# Antibody Fv substitutions against a bacterial MmcQ/YjbR family protein

The target was a bacterial MmcQ/YjbR family DNA-binding protein.

Target sequence: MRGAGGMDMEGAAKLALALPEVLGGVGETGYANFDVGGKAMAWSYLARPDPKAARVLVPGVLAVRCAKETKAMLLEAAPERFFTDDHYRTYPAVLVRLEAIEAEELDGLLRGAWKTVAPTAVKKRHPHL

Starting Fv, numbered sequentially along each chain: VH: QVQLKQSGAELMKPGASVKISCKATGYTFTDYEMEWVKQRPGHGLEWIGEILPKEGVGNYNEKFKGKATLTADTSSNTAYMQLSSLTSEDSAVYYCARGAPGGGDYALSFAFAFWGQGTSVTVSS VL: DIQLTQSPASLSASVGETVTITCRASGNINGFLAWYQQKQGKSPQLLVYNAKRLADGVPSRFSGSGSGTQYSLKINSLQPEDFGNYYCQHDITWPYTFGGGTKLELK

All structures and binding outcomes were computed, not measured.

(1) The first variant combined heavy A100P in CDR-H3 with light W94F in CDR-L3. Ala100 had grazed target His87, and Trp94 had rested against the target loop at Arg48, Lys52, Ala53 and Ala54. In the model, the pair appeared to impair binding relative to the starting design. No reliable pose emerged. Proline may have strained CDR-H3, but the two effects could not be separated.

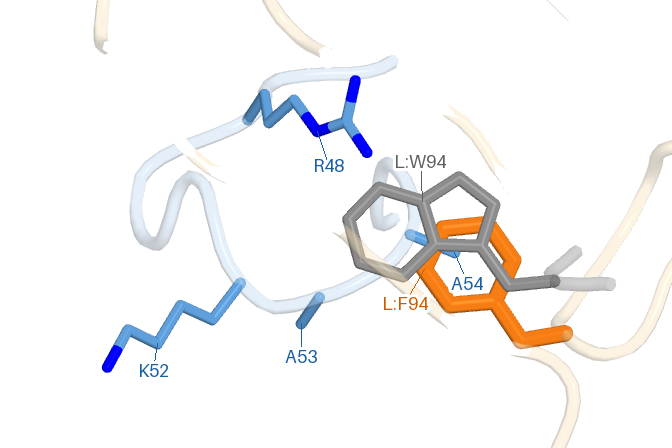
Light W94F beside target Arg48, Lys52, Ala53 and Ala54, with the old side chain gray, the new one orange and the target blue. Throughout, dashed lines are the polar contacts of just the one model drawn; the description keeps to bonds found in a majority of the models.

(2) Heavy E55D in CDR-H2 was paired with light F32W in CDR-L1. Glu55 had contacted target Pro51, and Phe32 had lain against target Tyr31 and Leu46. Predicted binding suffered severely. The complex could not be modeled with confidence; the shorter aspartate may have fallen short of Pro51, or the larger indole may have crowded the hydrophobic patch.

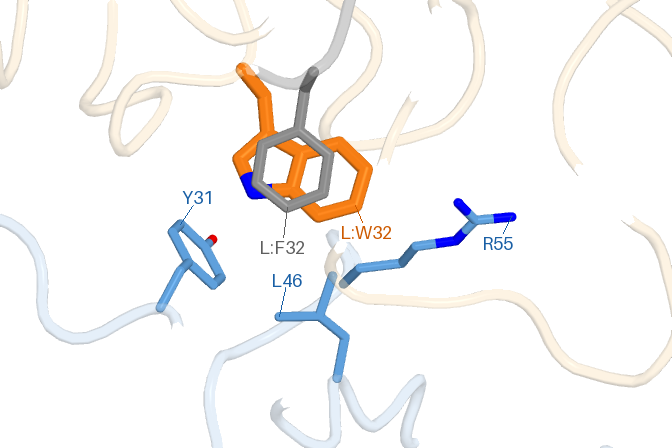
Light F32W near target Tyr31, Leu46 and Arg55.

(3) This variant carried heavy N59Q and F110Y with light W94M. Asn59 in CDR-H2 had hydrogen-bonded to the backbone of target Pro51 and touched Lys52. Phe110 in CDR-H3 had met target Leu46 and Arg55, while Trp94 had covered the Arg48 loop. The substitutions pushed predicted binding sharply downward. The pose was uncertain, though a lengthened amide and a lost aromatic ring could both have loosened the hold on that loop.

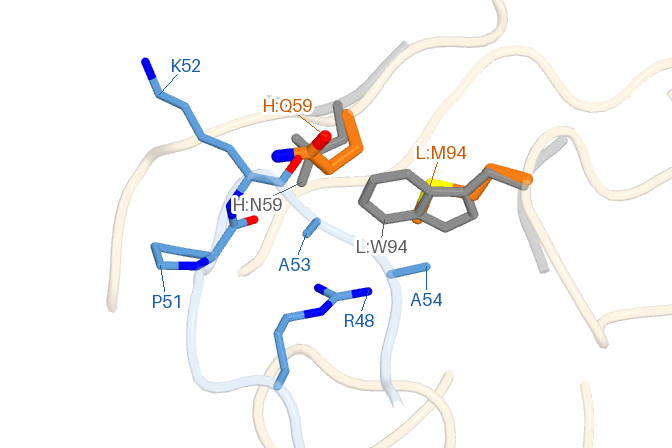
Light W94M and heavy N59Q, laid onto the earlier design's pose, near target Arg48, Pro51, Lys52 and Ala53.

(4) Heavy V57A accompanied light R53N. Valine in CDR-H2 had leaned on target Lys52, and arginine in CDR-L2 had formed a salt bridge with target Asp35 and contacted Ala40. The change seemed to hurt modeled binding badly. No dependable placement was found. Both replacements were smaller and may have given up reach, with asparagine also removing the charge opposite Asp35.

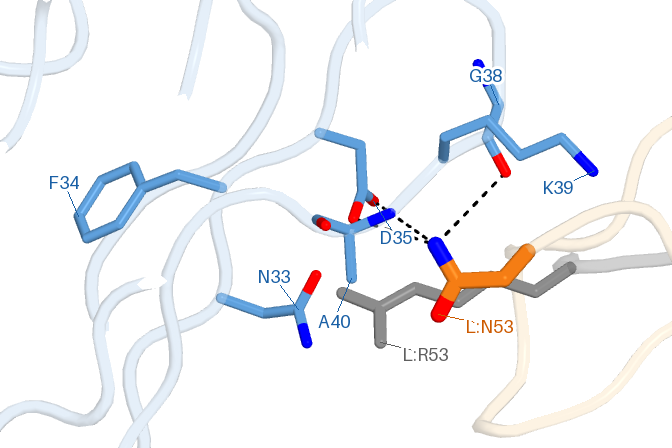
Light R53N near target Asn33, Asp35 and Ala40.

(5) Heavy D31T and G99I were introduced with light R53Y. Asp31 in CDR-H1 had paired with target Arg89, Gly99 in CDR-H3 had made no steady contact, and Arg53 had engaged target Asp35 and Ala40. When this variant was modeled, the complex was greatly stabilized, and it became the incumbent. Thr31 contacted target Asp86, and Ile99 reached His87. Tyr53 hydrogen-bonded to target Asn33 and lay across Asp35, Gly38 and Ala40, while light Lys52 took over the Asp35 salt bridge. Added packing with that charge pairing preserved probably contributed, although no substitution was isolated.

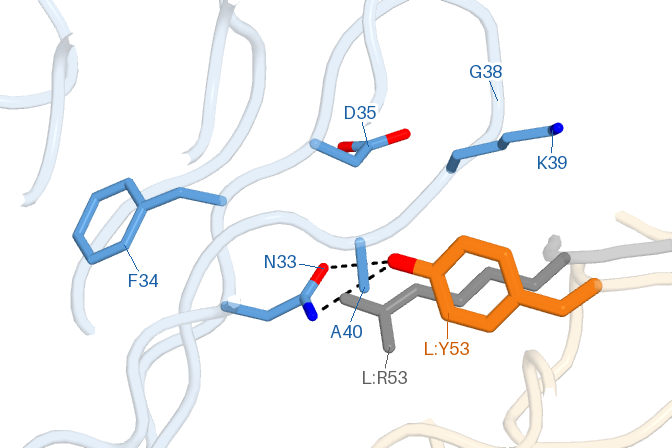
Light R53Y near target Asn33, Asp35, Gly38 and Ala40.

(6) Heavy L108W joined light Y53I and I92H. Leu108 in CDR-H3 had touched target Trp43, Tyr53 had spanned the Asn33 to Ala40 surface, and Ile92 in CDR-L3 had lacked a steady partner. The combination appeared to impair predicted binding greatly. Trp108 spread over target Trp43, Ser44 and Leu46, and His92 found no partner. Ile53 kept only the Asp35 contact, suggesting that extra bulk elsewhere could not replace tyrosine's ring and hydroxyl.

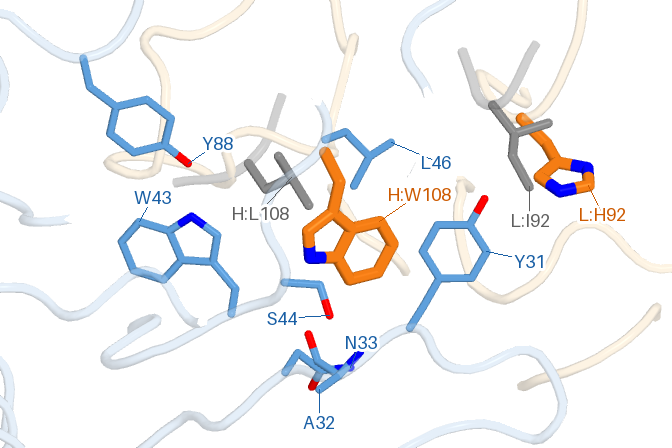
Heavy L108W and light I92H with target Tyr31, Trp43, Ser44 and Leu46.

(7) The next variant combined heavy A107M with light N30W and W94R. Ala107 in CDR-H3 had sat against target Trp43, and Asn30 in CDR-L1 had hydrogen-bonded to target Thr29 and touched Tyr31. Trp94 had covered target Lys52, Ala53 and Ala54. Computed binding suffered heavily. The prediction gave no trustworthy pose. Crowding at the enlarged positions was plausible, as was repulsion between Arg94 and the target's basic loop.

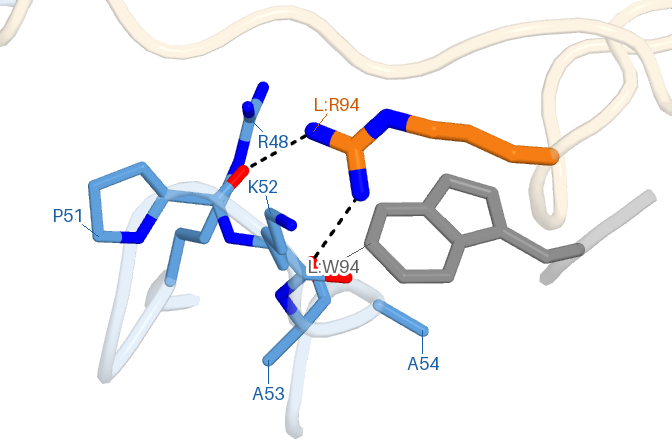
Light W94R near target Arg48, Lys52, Ala53 and Ala54.

(8) Heavy A107P was paired with light W94F, replacing the alanine against target Trp43 and the tryptophan over target Lys52, Ala53 and Ala54. The pair moved predicted binding upward, and the variant became the incumbent. Pro107 nestled against target Ala40 and Trp43, and the backbone at heavy Tyr106 and Pro107 hydrogen-bonded to target Tyr91. Heavy Leu108 shifted from target Trp43 to His87 and Tyr88, while Phe94 retained the alanine contacts. Because W94F had also appeared in the less favorable variant 1, proline bracing CDR-H3 was the likelier explanation, though the backgrounds differed.

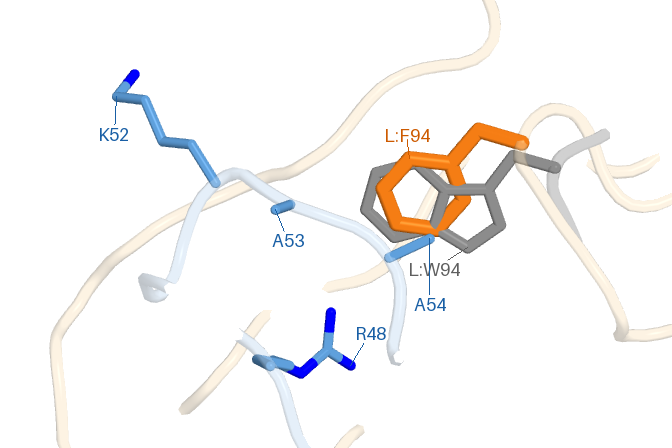
Light W94F beside target Arg48, Lys52, Ala53 and Ala54.

(9) Heavy P107V accompanied light Y53A. Pro107 had engaged target Ala40, Trp43 and Tyr91, and Tyr53 had hydrogen-bonded to target Asn33 and Asp35 while touching Ala40. The change seemed to hurt predicted binding considerably. Val107 still met Trp43 and Tyr91, but Ala53 lost steady contact. The backbone hydrogen bonds from heavy 106 and 107 to Tyr91 disappeared, as did the salt bridge between heavy Asp105 and target Arg65, consistent with a less well-positioned CDR-H3.

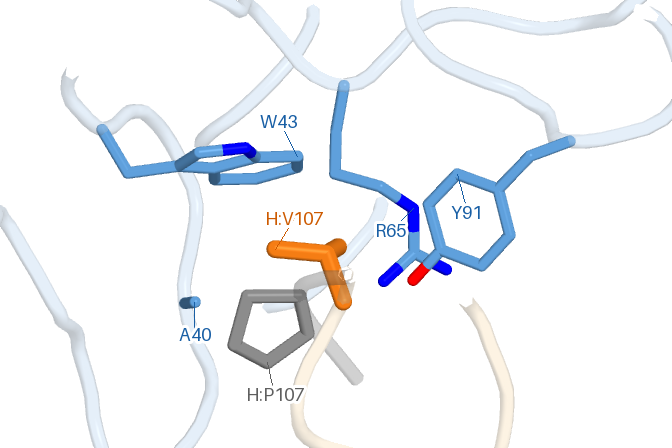
Heavy P107V near target Ala40, Trp43, Arg65 and Tyr91.

(10) Heavy T28S was combined with light Y53D and F94G. Thr28 in CDR-H1 had only brushed target Arg89, Tyr53 had bonded to target Asn33 and Asp35, and Phe94 had covered target Ala53 and Ala54. The modeled complex was strongly destabilized. None of the new residues held a steady contact, and light Lys52 lost its hydrogen bond to target Asn33. Removing both rings probably cost packing, and Asp53 may have been repelled by Asp35.

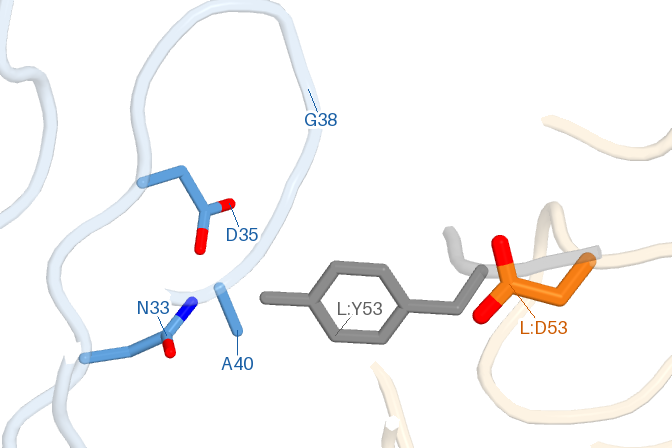
Light Y53D near target Asn33, Asp35, Gly38 and Ala40.

(11) Heavy F110Y was paired with light Y53R, a reversion to the starting residue. Phe110 had contacted target Arg55 and His87, and Tyr53 had engaged target Asn33, Asp35 and Ala40. The pair appeared to impair binding in the model. Arg53 hydrogen-bonded to Asn33 and formed a salt bridge with Asp35, but lacked the ring's packing. Tyr110 met target Leu46 and Arg55, while heavy Leu108 left target His87 and Tyr91, and heavy Asp105 released target Arg65. Either the lost packing or a disturbed CDR-H3 could have been responsible.

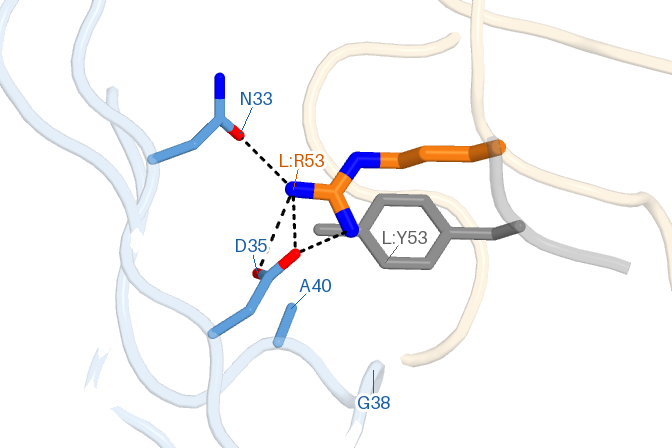
Light Y53R near target Asn33, Asp35, Gly38 and Ala40.

(12) Light N30H and K52T were tested together. Asn30 had hydrogen-bonded to target Thr29, and Lys52 in CDR-L2 had bonded to target Asn33 and paired with Asp35. Predicted binding was essentially unaffected, and the incumbent was retained. His30 touched Thr29 without the hydrogen bond, and Thr52 made no steady contact. The lost polar interactions may have been worth little, perhaps because light Tyr53 already served Asn33 and Asp35.

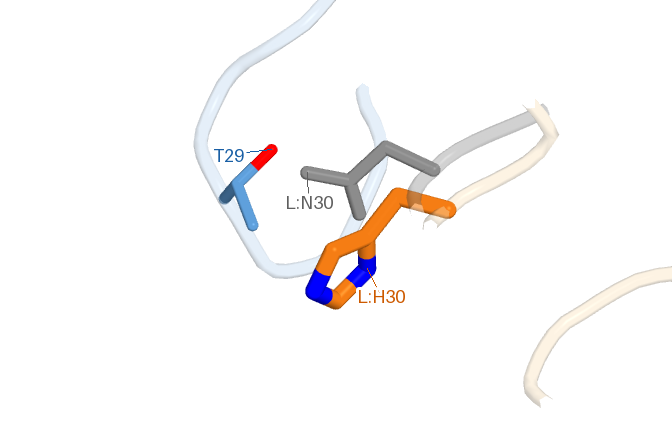
Light N30H beside target Thr29.

(13) Heavy A100T was made alone, at a CDR-H3 position with no steady target contact in the incumbent. It pushed predicted binding upward, and this variant became the incumbent. Thr100 likewise made no steady contact, but heavy Tyr106 gained packing against target Lys39. Direct contacts did not explain the result; the branched side chain may have adjusted the loop's shape.

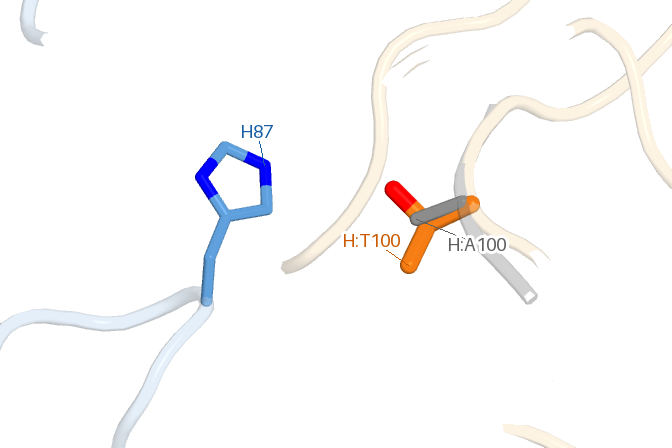
Heavy A100T near target His87.

(14) Heavy N59T accompanied light Y53D. Asn59 had hydrogen-bonded to the target Pro51 backbone and touched Lys52, and Tyr53 had bonded to target Asn33 and Asp35. The change seemed to hurt computed binding greatly. Thr59 only skimmed its former partners, Asp53 had no steady contact, and heavy Glu55 slipped off Pro51. Threonine was probably too short for the hydrogen bond, while aspartate again placed like charge near Asp35.

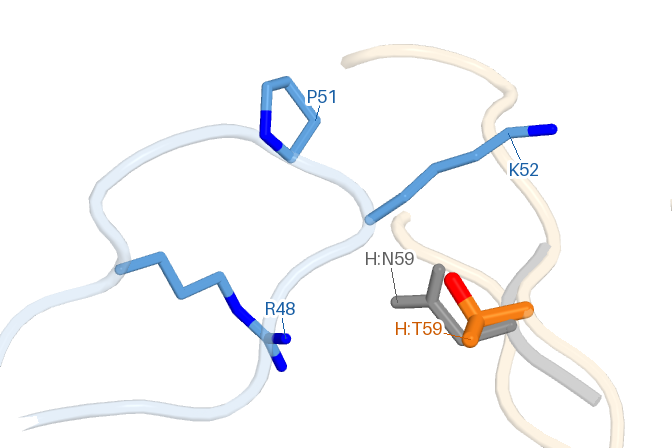
Heavy N59T near target Arg48, Pro51 and Lys52.

Variant 13 was the best design overall, with a confidently modeled interface and far better predicted binding than the start. It carried heavy D31T, G99I, A100T and A107P with light R53Y and W94F.

Final sequence: VH: QVQLKQSGAELMKPGASVKISCKATGYTFTTYEMEWVKQRPGHGLEWIGEILPKEGVGNYNEKFKGKATLTADTSSNTAYMQLSSLTSEDSAVYYCARITPGGGDYPLSFAFAFWGQGTSVTVSS VL: DIQLTQSPASLSASVGETVTITCRASGNINGFLAWYQQKQGKSPQLLVYNAKYLADGVPSRFSGSGSGTQYSLKINSLQPEDFGNYYCQHDITFPYTFGGGTKLELK

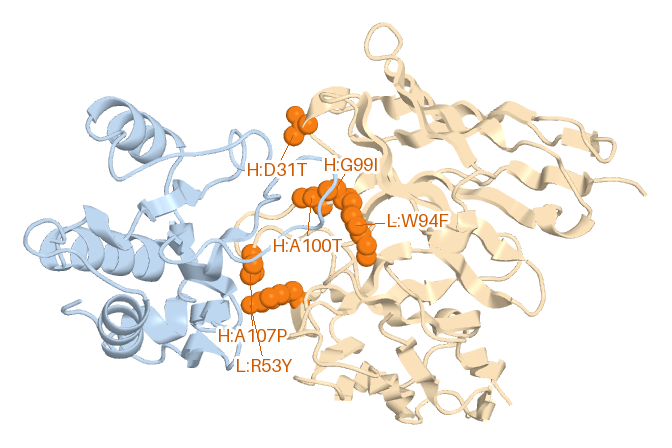
The final complex, with the target pale blue, the binder pale orange and side chains differing from the start as orange spheres.

The predictions favored tyrosine at light 53, offering a ring and hydroxyl to target Asn33 and Asp35. In CDR-H3 they favored threonine at heavy 100 and proline at heavy 107 against target Ala40 and Trp43. That loop also placed Asp105 opposite target Lys39 and Arg65, Leu108 against His87, Tyr88 and Tyr91, and Phe110 against Leu46 and Arg55.

The target's Arg48 loop was met by acidic heavy Glu33 and Glu50, which were never varied, by the amide of heavy Asn59 at the Pro51 backbone, and by an aromatic ring at light 94. Light Phe32 covered target Tyr31 and Leu46, whereas light 30 and 52 tolerated modest change. The predictions argued against small, aliphatic or acidic residues at light 53, nonaromatic residues at light 94, and replacing heavy Asn59, although each of these was tested only alongside other substitutions.